The binder covers a patch of a 3-hydroxylacyl-ACP dehydratase from Pseudomonadota that spans helical residues, an exposed strand and neighbouring loops.

The target's sequence: MSLPLSKVELCQLLPHTGAMCLLDEVAEFSDREIRCRSRTHQDLANPLRRNGQLPAICGIEYVAQAMGIHGRLATGNQQKPAAGFLASLRDVKCTVERLDDIDAPLDILARRVADSADSVMCEFELRAGERTLLTGRATLLLQVR

The starting binder, a 65-residue minibinder: MLVISSYDPDSDKVELLGLYEDEDGEVTQVGSKIISREDYEKNPLLKNKSAKWLTDEEAKEVFNQ

The two are predicted to dock like this:
Amino acid sequence: MSLPLSKVELCQLLPHTGAMCLLDEVAEFSDREIRCRSRTHQDLANPLRRNGQLPAICGIEYVAQAMGIHGRLATGNQQKPAAGFLASLRDVKCTVERLDDIDAPLDILARRVADSADSVMCEFELRAGERTLLTGRATLLLQVR
Amino acid sequence: MLVISSYDPDSDKVELLGLYEDEDGEVTQVGSKIISREDYEKNPLLKNKSAKWLTDEEAKEVFNQ
């Protein structure tokens, strides 16, 4: 699979269609990291806009889509479960109020920093250039009852 | 409230997470629920989107809070 993955290719890895596929490309990935890019925060048709604006908290959905894609890519040759549910979020901080007025592409970064038998801890960041917009940590459950 | 939905094809279930951002920019998870895909698709407040804005009244109905 050649990098970067285009929007057509990456959206096939998500259950979402149309405007709810928020990412534009997968720029890089490894067993533990994924980096995606997007300009959809600027789209007037972005389905998460409310009152004409895209609040920064919506960046969590961008991160969730990136982690979902990473789970699909990382299990290509392995018989381990794909990424499961997002069990918890910790230390999540927005440093801006809204994303729609940022005149630069978004970078979405996620890194798996700890594993156990049933879960994975990830660190994530949403950036525009060198400007950090959103950071945090997530725990993914790999098996769900 | 922003509600994020995640589908797991192995279990055929959907996770719902309710998220809140305070005045200082901190985000907390204020609701969590796992439902069947069938119940998710039948609920007009939730279906067809991985993320959606709900009013306070809608969120109470979804999360039983």

Nothing here is measured in a lab: every structure and outcome is computed. Each step edits the binder and is compared with the parent, the best design so far.

## Step 1

How do L17F and A51R rate for predicted binding? Very harmful, and the parent stays. L17 rests on target L86, and A51 on target L48 and E61. The variant has no reliable placement, perhaps because one or both larger side chains cannot fit.

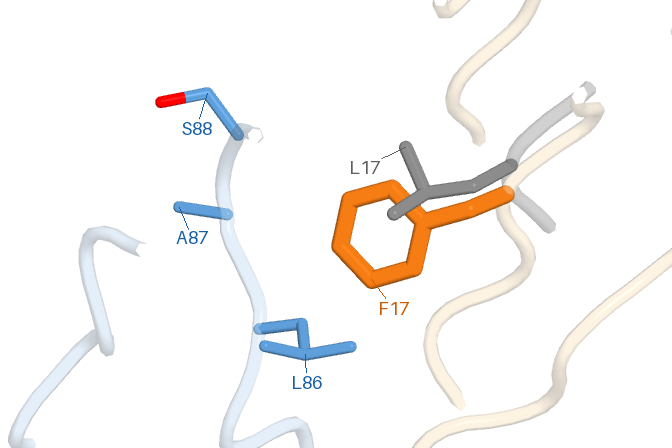
L17F beside target L86, A87 and S88, with the old side chain gray, the new one orange and target residues blue. The close-ups each come from a single predicted structure, whose polar contacts are dashed; the text counts only contacts that most of the models share.

## Step 2

Would L2Y with G25W loosen the modelled grip? Yes, so neither is kept. L2 packs against target I57 and C58, while G25 pairs backbone to backbone with target C94. Bulky rings may disturb either contact, but the variant's position is too uncertain to tell.

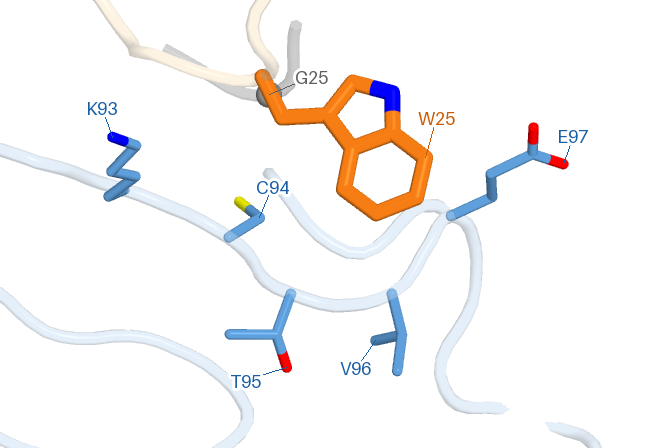
G25W beside target K93, C94, V96 and E97.

## Step 3

Do D8F and W53Y improve the fit? No, predicted binding worsens, and both are dropped. D8 lies against target F85. W53 spreads across target R50, P55, I57 and C58 and hydrogen-bonds to the backbone of L48. Tyrosine may not replace that broad ring, though no dependable complex emerges to check.

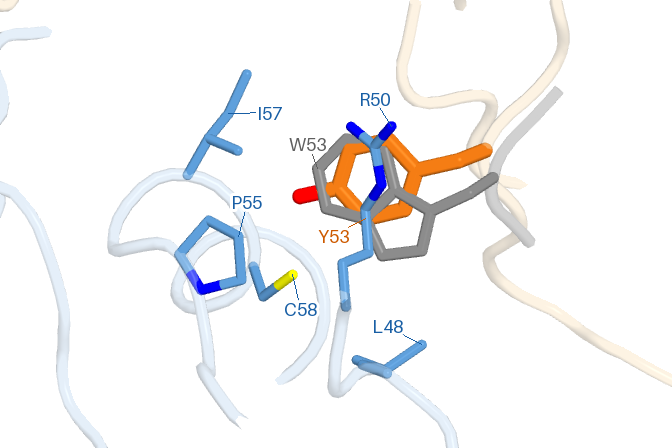
W53Y among target L48, R50, P55, I57 and C58.

## Step 4

Should we expect improvement from I4P, E15D, Y20A and E26A? No, expect a steep decline, which leaves the parent in place. I4 packs on target I60 and E61, and E15 contacts target F85 and L86; Y20 and E26 are peripheral. The variant cannot be placed reliably. Proline, which lacks a backbone NH, may disrupt the binder's first strand.

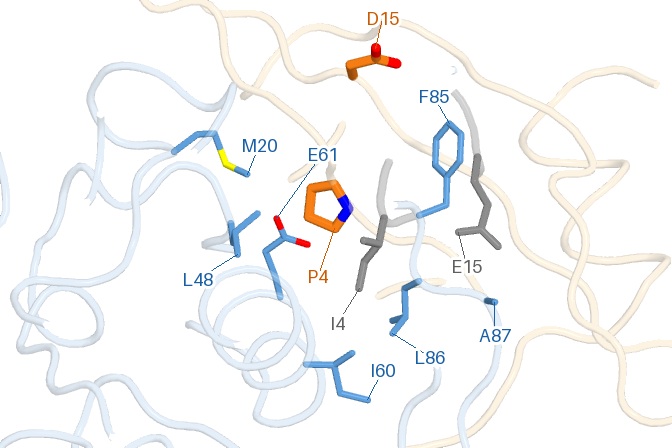
I4P and E15D with target I60, E61, F85 and L86.

## Step 5

Do L2E, E15P, Y20F and E26D gain affinity? No, predicted affinity falls sharply, and the set is discarded. The binding position is again uncertain. Plausible causes are a charge where L2 meets target I57 and C58, and a proline in the strand facing target F85 and L86.

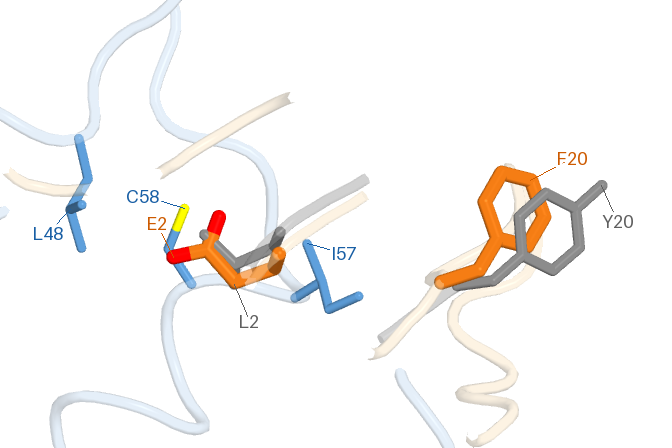
L2E and Y20F, overlaid on the parent's pose, near target L48, I57 and C58.

## Step 6

Is predicted binding stronger or weaker with K13Y and E15L? Stronger, and this becomes the parent. K13 only grazes target F85, whereas Y13 packs on target V144 and R145. L15 gives up the glutamate's hydrogen bond to the target L86 backbone and settles on F85 and A87, while binder S6 now bonds to that backbone. The pair probably suits this nonpolar surface better than charged residues do.

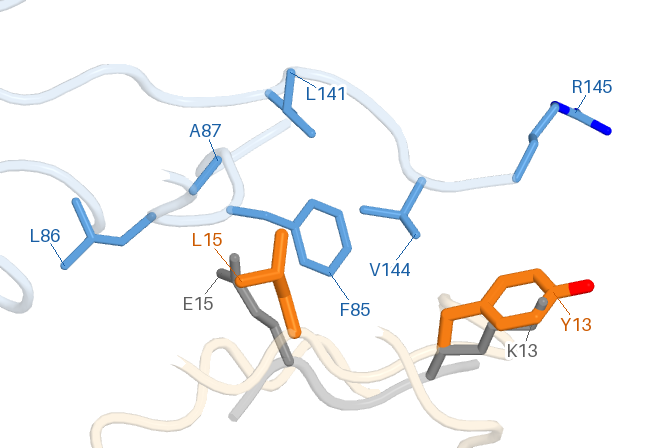
E15L and K13Y against target F85, A87, V144 and R145.

## Step 7

What do L17G and G25I do for predicted binding? They harm it greatly and are left behind. I25 packs on target C94, V96 and E97, but the backbone pairing with C94 disappears. G17 loses leucine's hold on target L86 through L89. The new packing apparently cannot repay these losses.

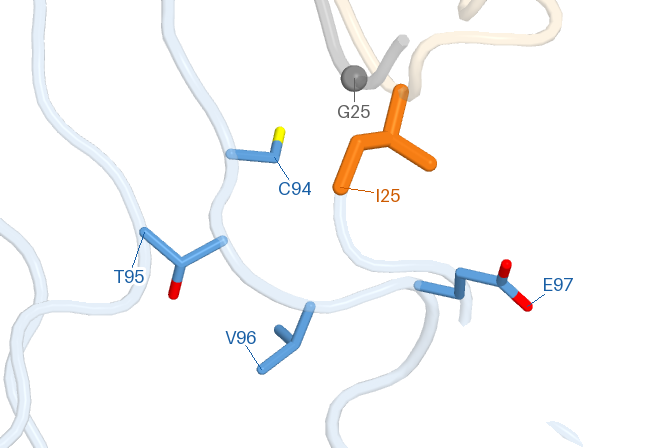
G25I beside target C94, V96 and E97.

## Step 8

Would L15Y, E26Q, N48H and A51K cost the binder its grip? Yes, the modelled grip loosens considerably, so the parent stands. Y15 still meets target F85 and A87, while Q26 and H48 make no lasting contact. K51 leaves target L48 and E61, and binder S50 loses its hydrogen bond to E61, suggesting that a long side chain fits poorly at 51.

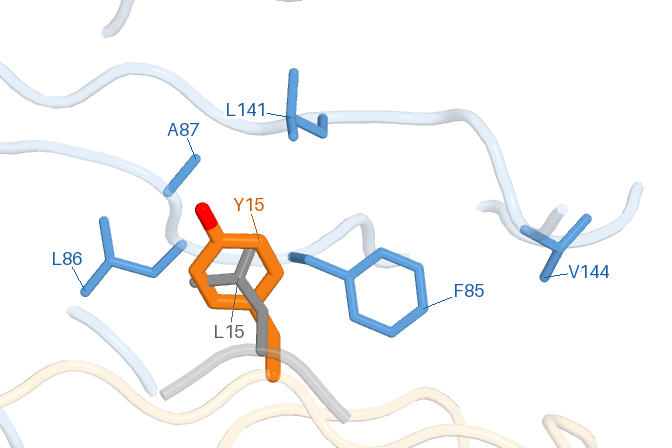
L15Y beside target F85, A87 and V144.

## Step 9

Do E21L and S32P make a better match to the target? Yes, predicted binding improves, and both carry forward. E21 packs on target I57 and C94, whereas L21 only brushes I57. P32 sits more firmly on target A87 than serine does. Removing a charge near nonpolar residues or stiffening the loop may help, but the contacts do not settle which.

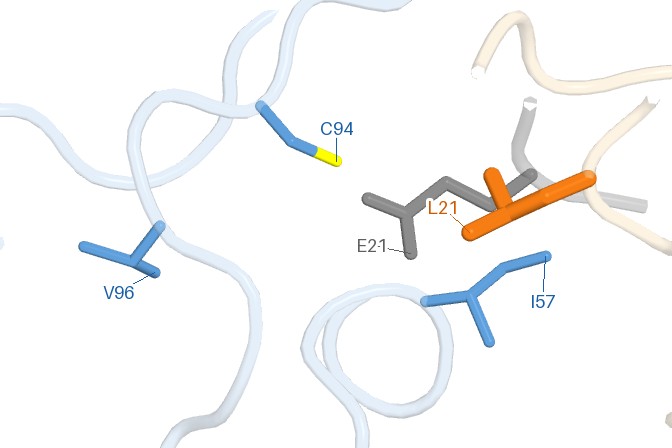
E21L near target I57, C94 and V96.

## Step 10

Can we expect a better binder from D8Q and K49M? No, expect a large decline; the parent is retained. D8 forms a salt bridge with target R72, which neutral glutamine cannot make, and K49 skims target H16. With no trustworthy placement for the variant, the cause stays open.

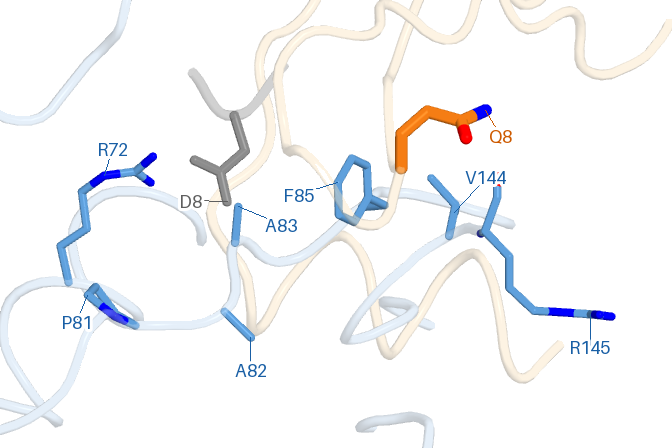
D8Q, overlaid on the parent's pose, near target R72, A83 and F85.

## Step 11

Do L2F, S6N, Y20Q and L21I raise affinity? No, predicted affinity drops, and none is kept. F2 extends to target L48 and E61, N6 keeps its bond to the target L86 backbone, Q20 remains peripheral, and I21 packs on target I57 and C94. However, binder A51 and W53 lose their packing on target L48, so the phenylalanine may be displacing its neighbours.

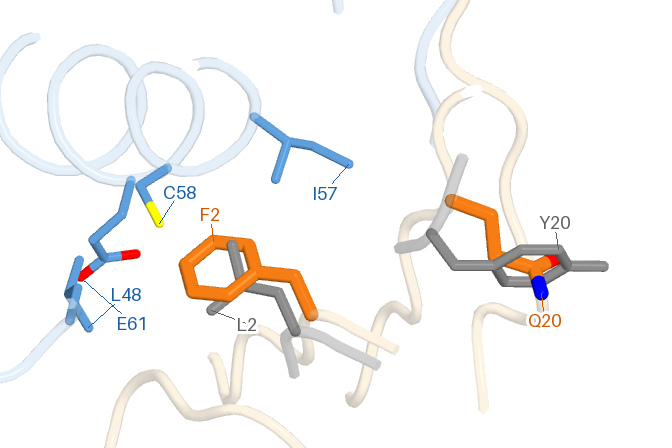
L2F and Y20Q near target L48, I57, C58 and E61.

## Step 12

Do Y20W and L21Y make predicted binding stronger or weaker? Much weaker, so the parent holds. W20 grazes target I57 just as tyrosine does, and Y21 adds packing and a hydrogen bond to that residue's backbone. These contacts do not explain the decline.

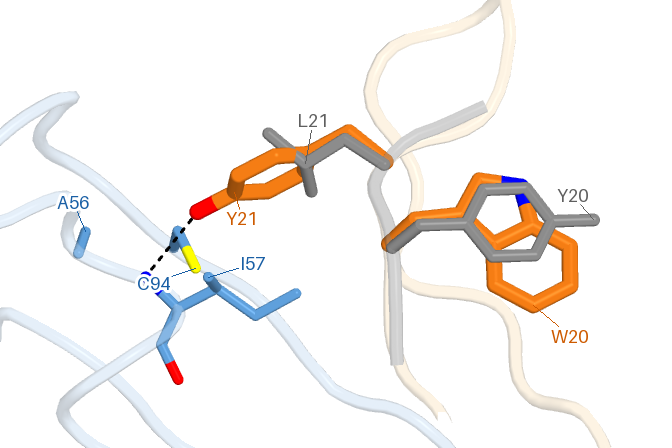
L21Y and Y20W near target A56, I57 and C94.

## Step 13

How should we rate D8Q, I34T, R37K and K52R? As beneficial to predicted binding, giving a new parent. Q8 trades the salt bridge with target R72 for packing on A83 and F85 and a hydrogen bond to the G84 backbone. T34 stays on target V144, K37 makes no stable contact, and R52 only brushes target L48. Q8 changes its contacts most but is not tested alone. Its presence here casts suspicion on K49M in step 10.

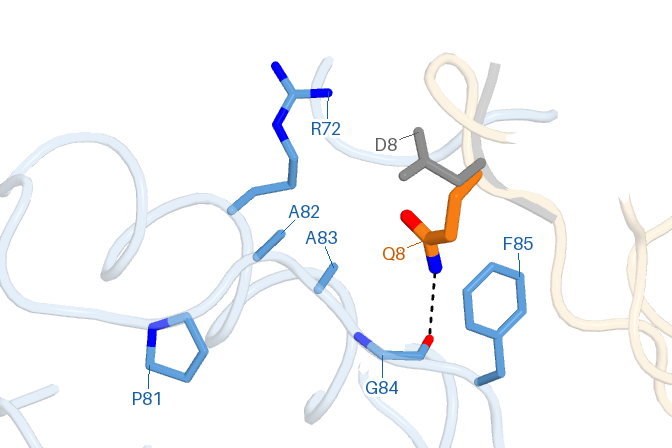
D8Q among target R72, A83, G84 and F85.

## Step 14

Would Q8L and V27I weaken the grip? No, the modelled grip stays about the same, and the parent is kept. L8 loses the backbone hydrogen bond but packs along target A83, G84 and F85. I27 meets target I57 and V92, as valine does. That hydrogen bond therefore seems replaceable.

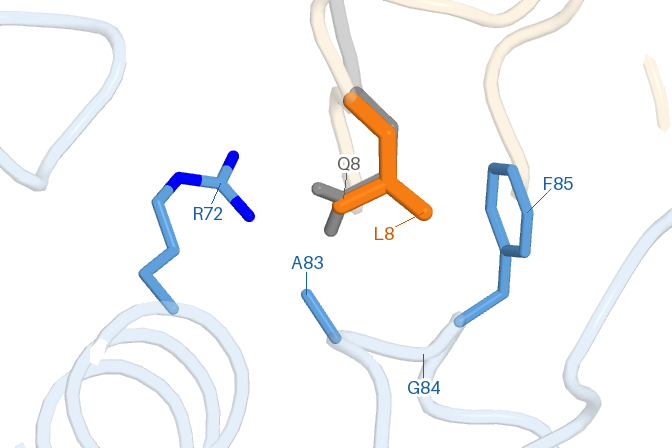
Q8L beside target A83, G84 and F85.

## Step 15

Do P9M and A51F complement the target better? No, predicted binding worsens greatly, and both are set aside. Position 9 stays peripheral, shifting from target R72 to P15. F51 loses alanine's contacts with target L48 and E61, and the hydrogen bonds from binder S50 to E61 and binder Y40 to target H16 vanish. Crowding at 51 would fit steps 1 and 8 too.

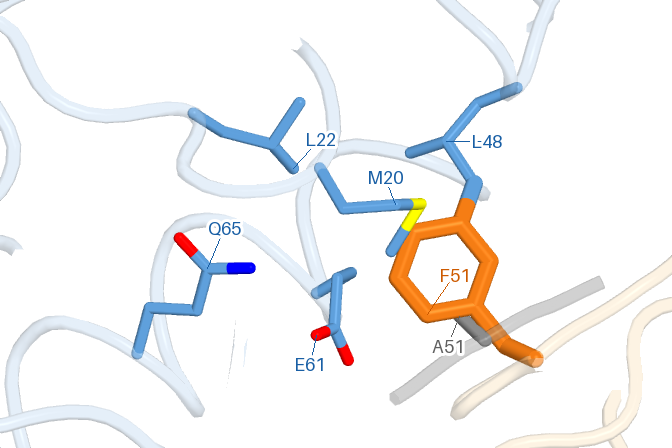
A51F among target M20, L48, E61 and Q65.

## Step 16

Should L15I with Y40Q improve the binder? No, a decline is expected, so the parent continues. I15 keeps target F85 and V144 but misses A87, and Q40 loses tyrosine's hydrogen bond to target H16. Reduced reach at either position could be responsible.

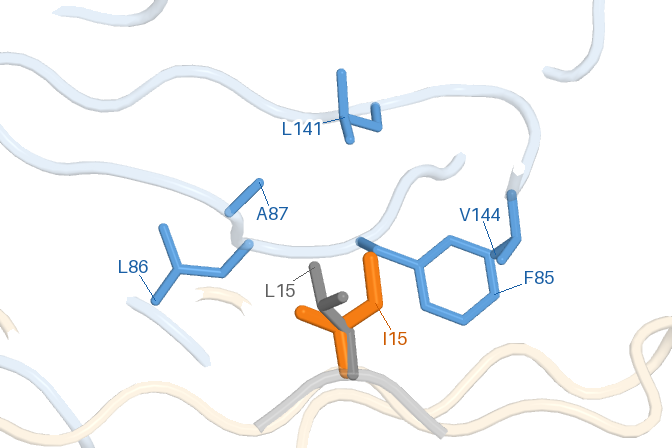
L15I beside target F85, A87 and V144.

## Step 17

Are L15R and L21Y a gain in affinity? No, predicted affinity falls steeply, and neither is adopted. R15 keeps target F85 but loses A87 and V144, suggesting that a charge suits this patch poorly. Y21 packs on target I57 as leucine does, but it also appears in step 12's decline and may share the blame.

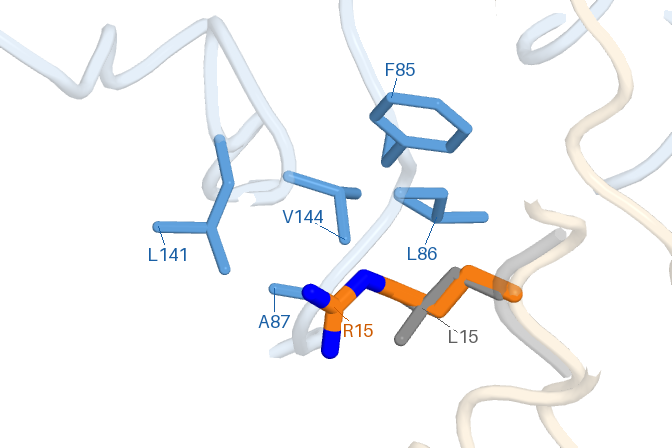
L15R beside target F85, A87 and V144.

## What the target wants

The best design comes from step 13 and carries D8Q, K13Y, E15L, E21L, S32P, I34T, R37K and K52R. Its interface is modelled with confidence, and its predicted binding is far better than the start's.

Its sequence: MLVISSYQPDSDYVLLLGLYLDEDGEVTQVGPKTISKEDYEKNPLLKNKSARWLTDEEAKEVFNQ

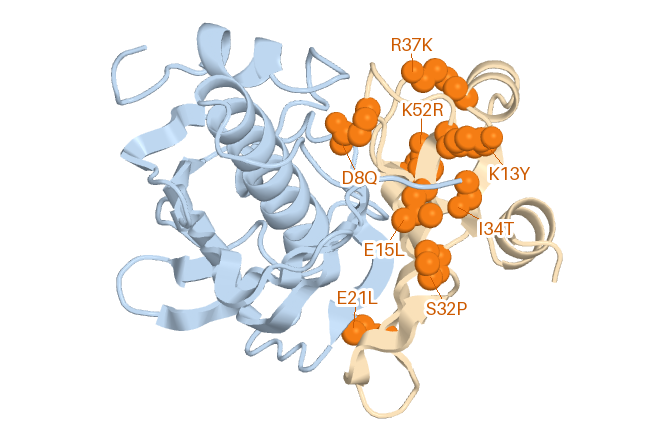
The final complex, with the target pale blue, the binder pale orange and side chains that differ from the start as orange spheres.

Since the edits come in groups, preferences at single positions are inferences. The predictions favor aliphatic side chains at binder positions 2, 4, 19, 21 and 27 over the area around target I57 and I60. Beside them, they favor a broad W53 spanning target L48, R50, P55, I57 and C58, and a small A51 against L48 and E61.

Along target F85 to A87, they favor leucines at binder 15 and 17 and proline at 32, with Y13 reaching target V144 and R145. Binder position 8 accepts glutamine or leucine against target A83 and F85. Hydrogen bonds complete the modelled fit: binder S6 and Q29 to the backbone of target L86 and L89, binder Y40 to target H16, and binder S50 to target E61.

The predictions argue against bulk at binder 25 or 51, charge at 15, tyrosine at 21, replacing L2 or L17, and proline within the contacting strands. They favor preserving a close fit over adding contacts at its expense.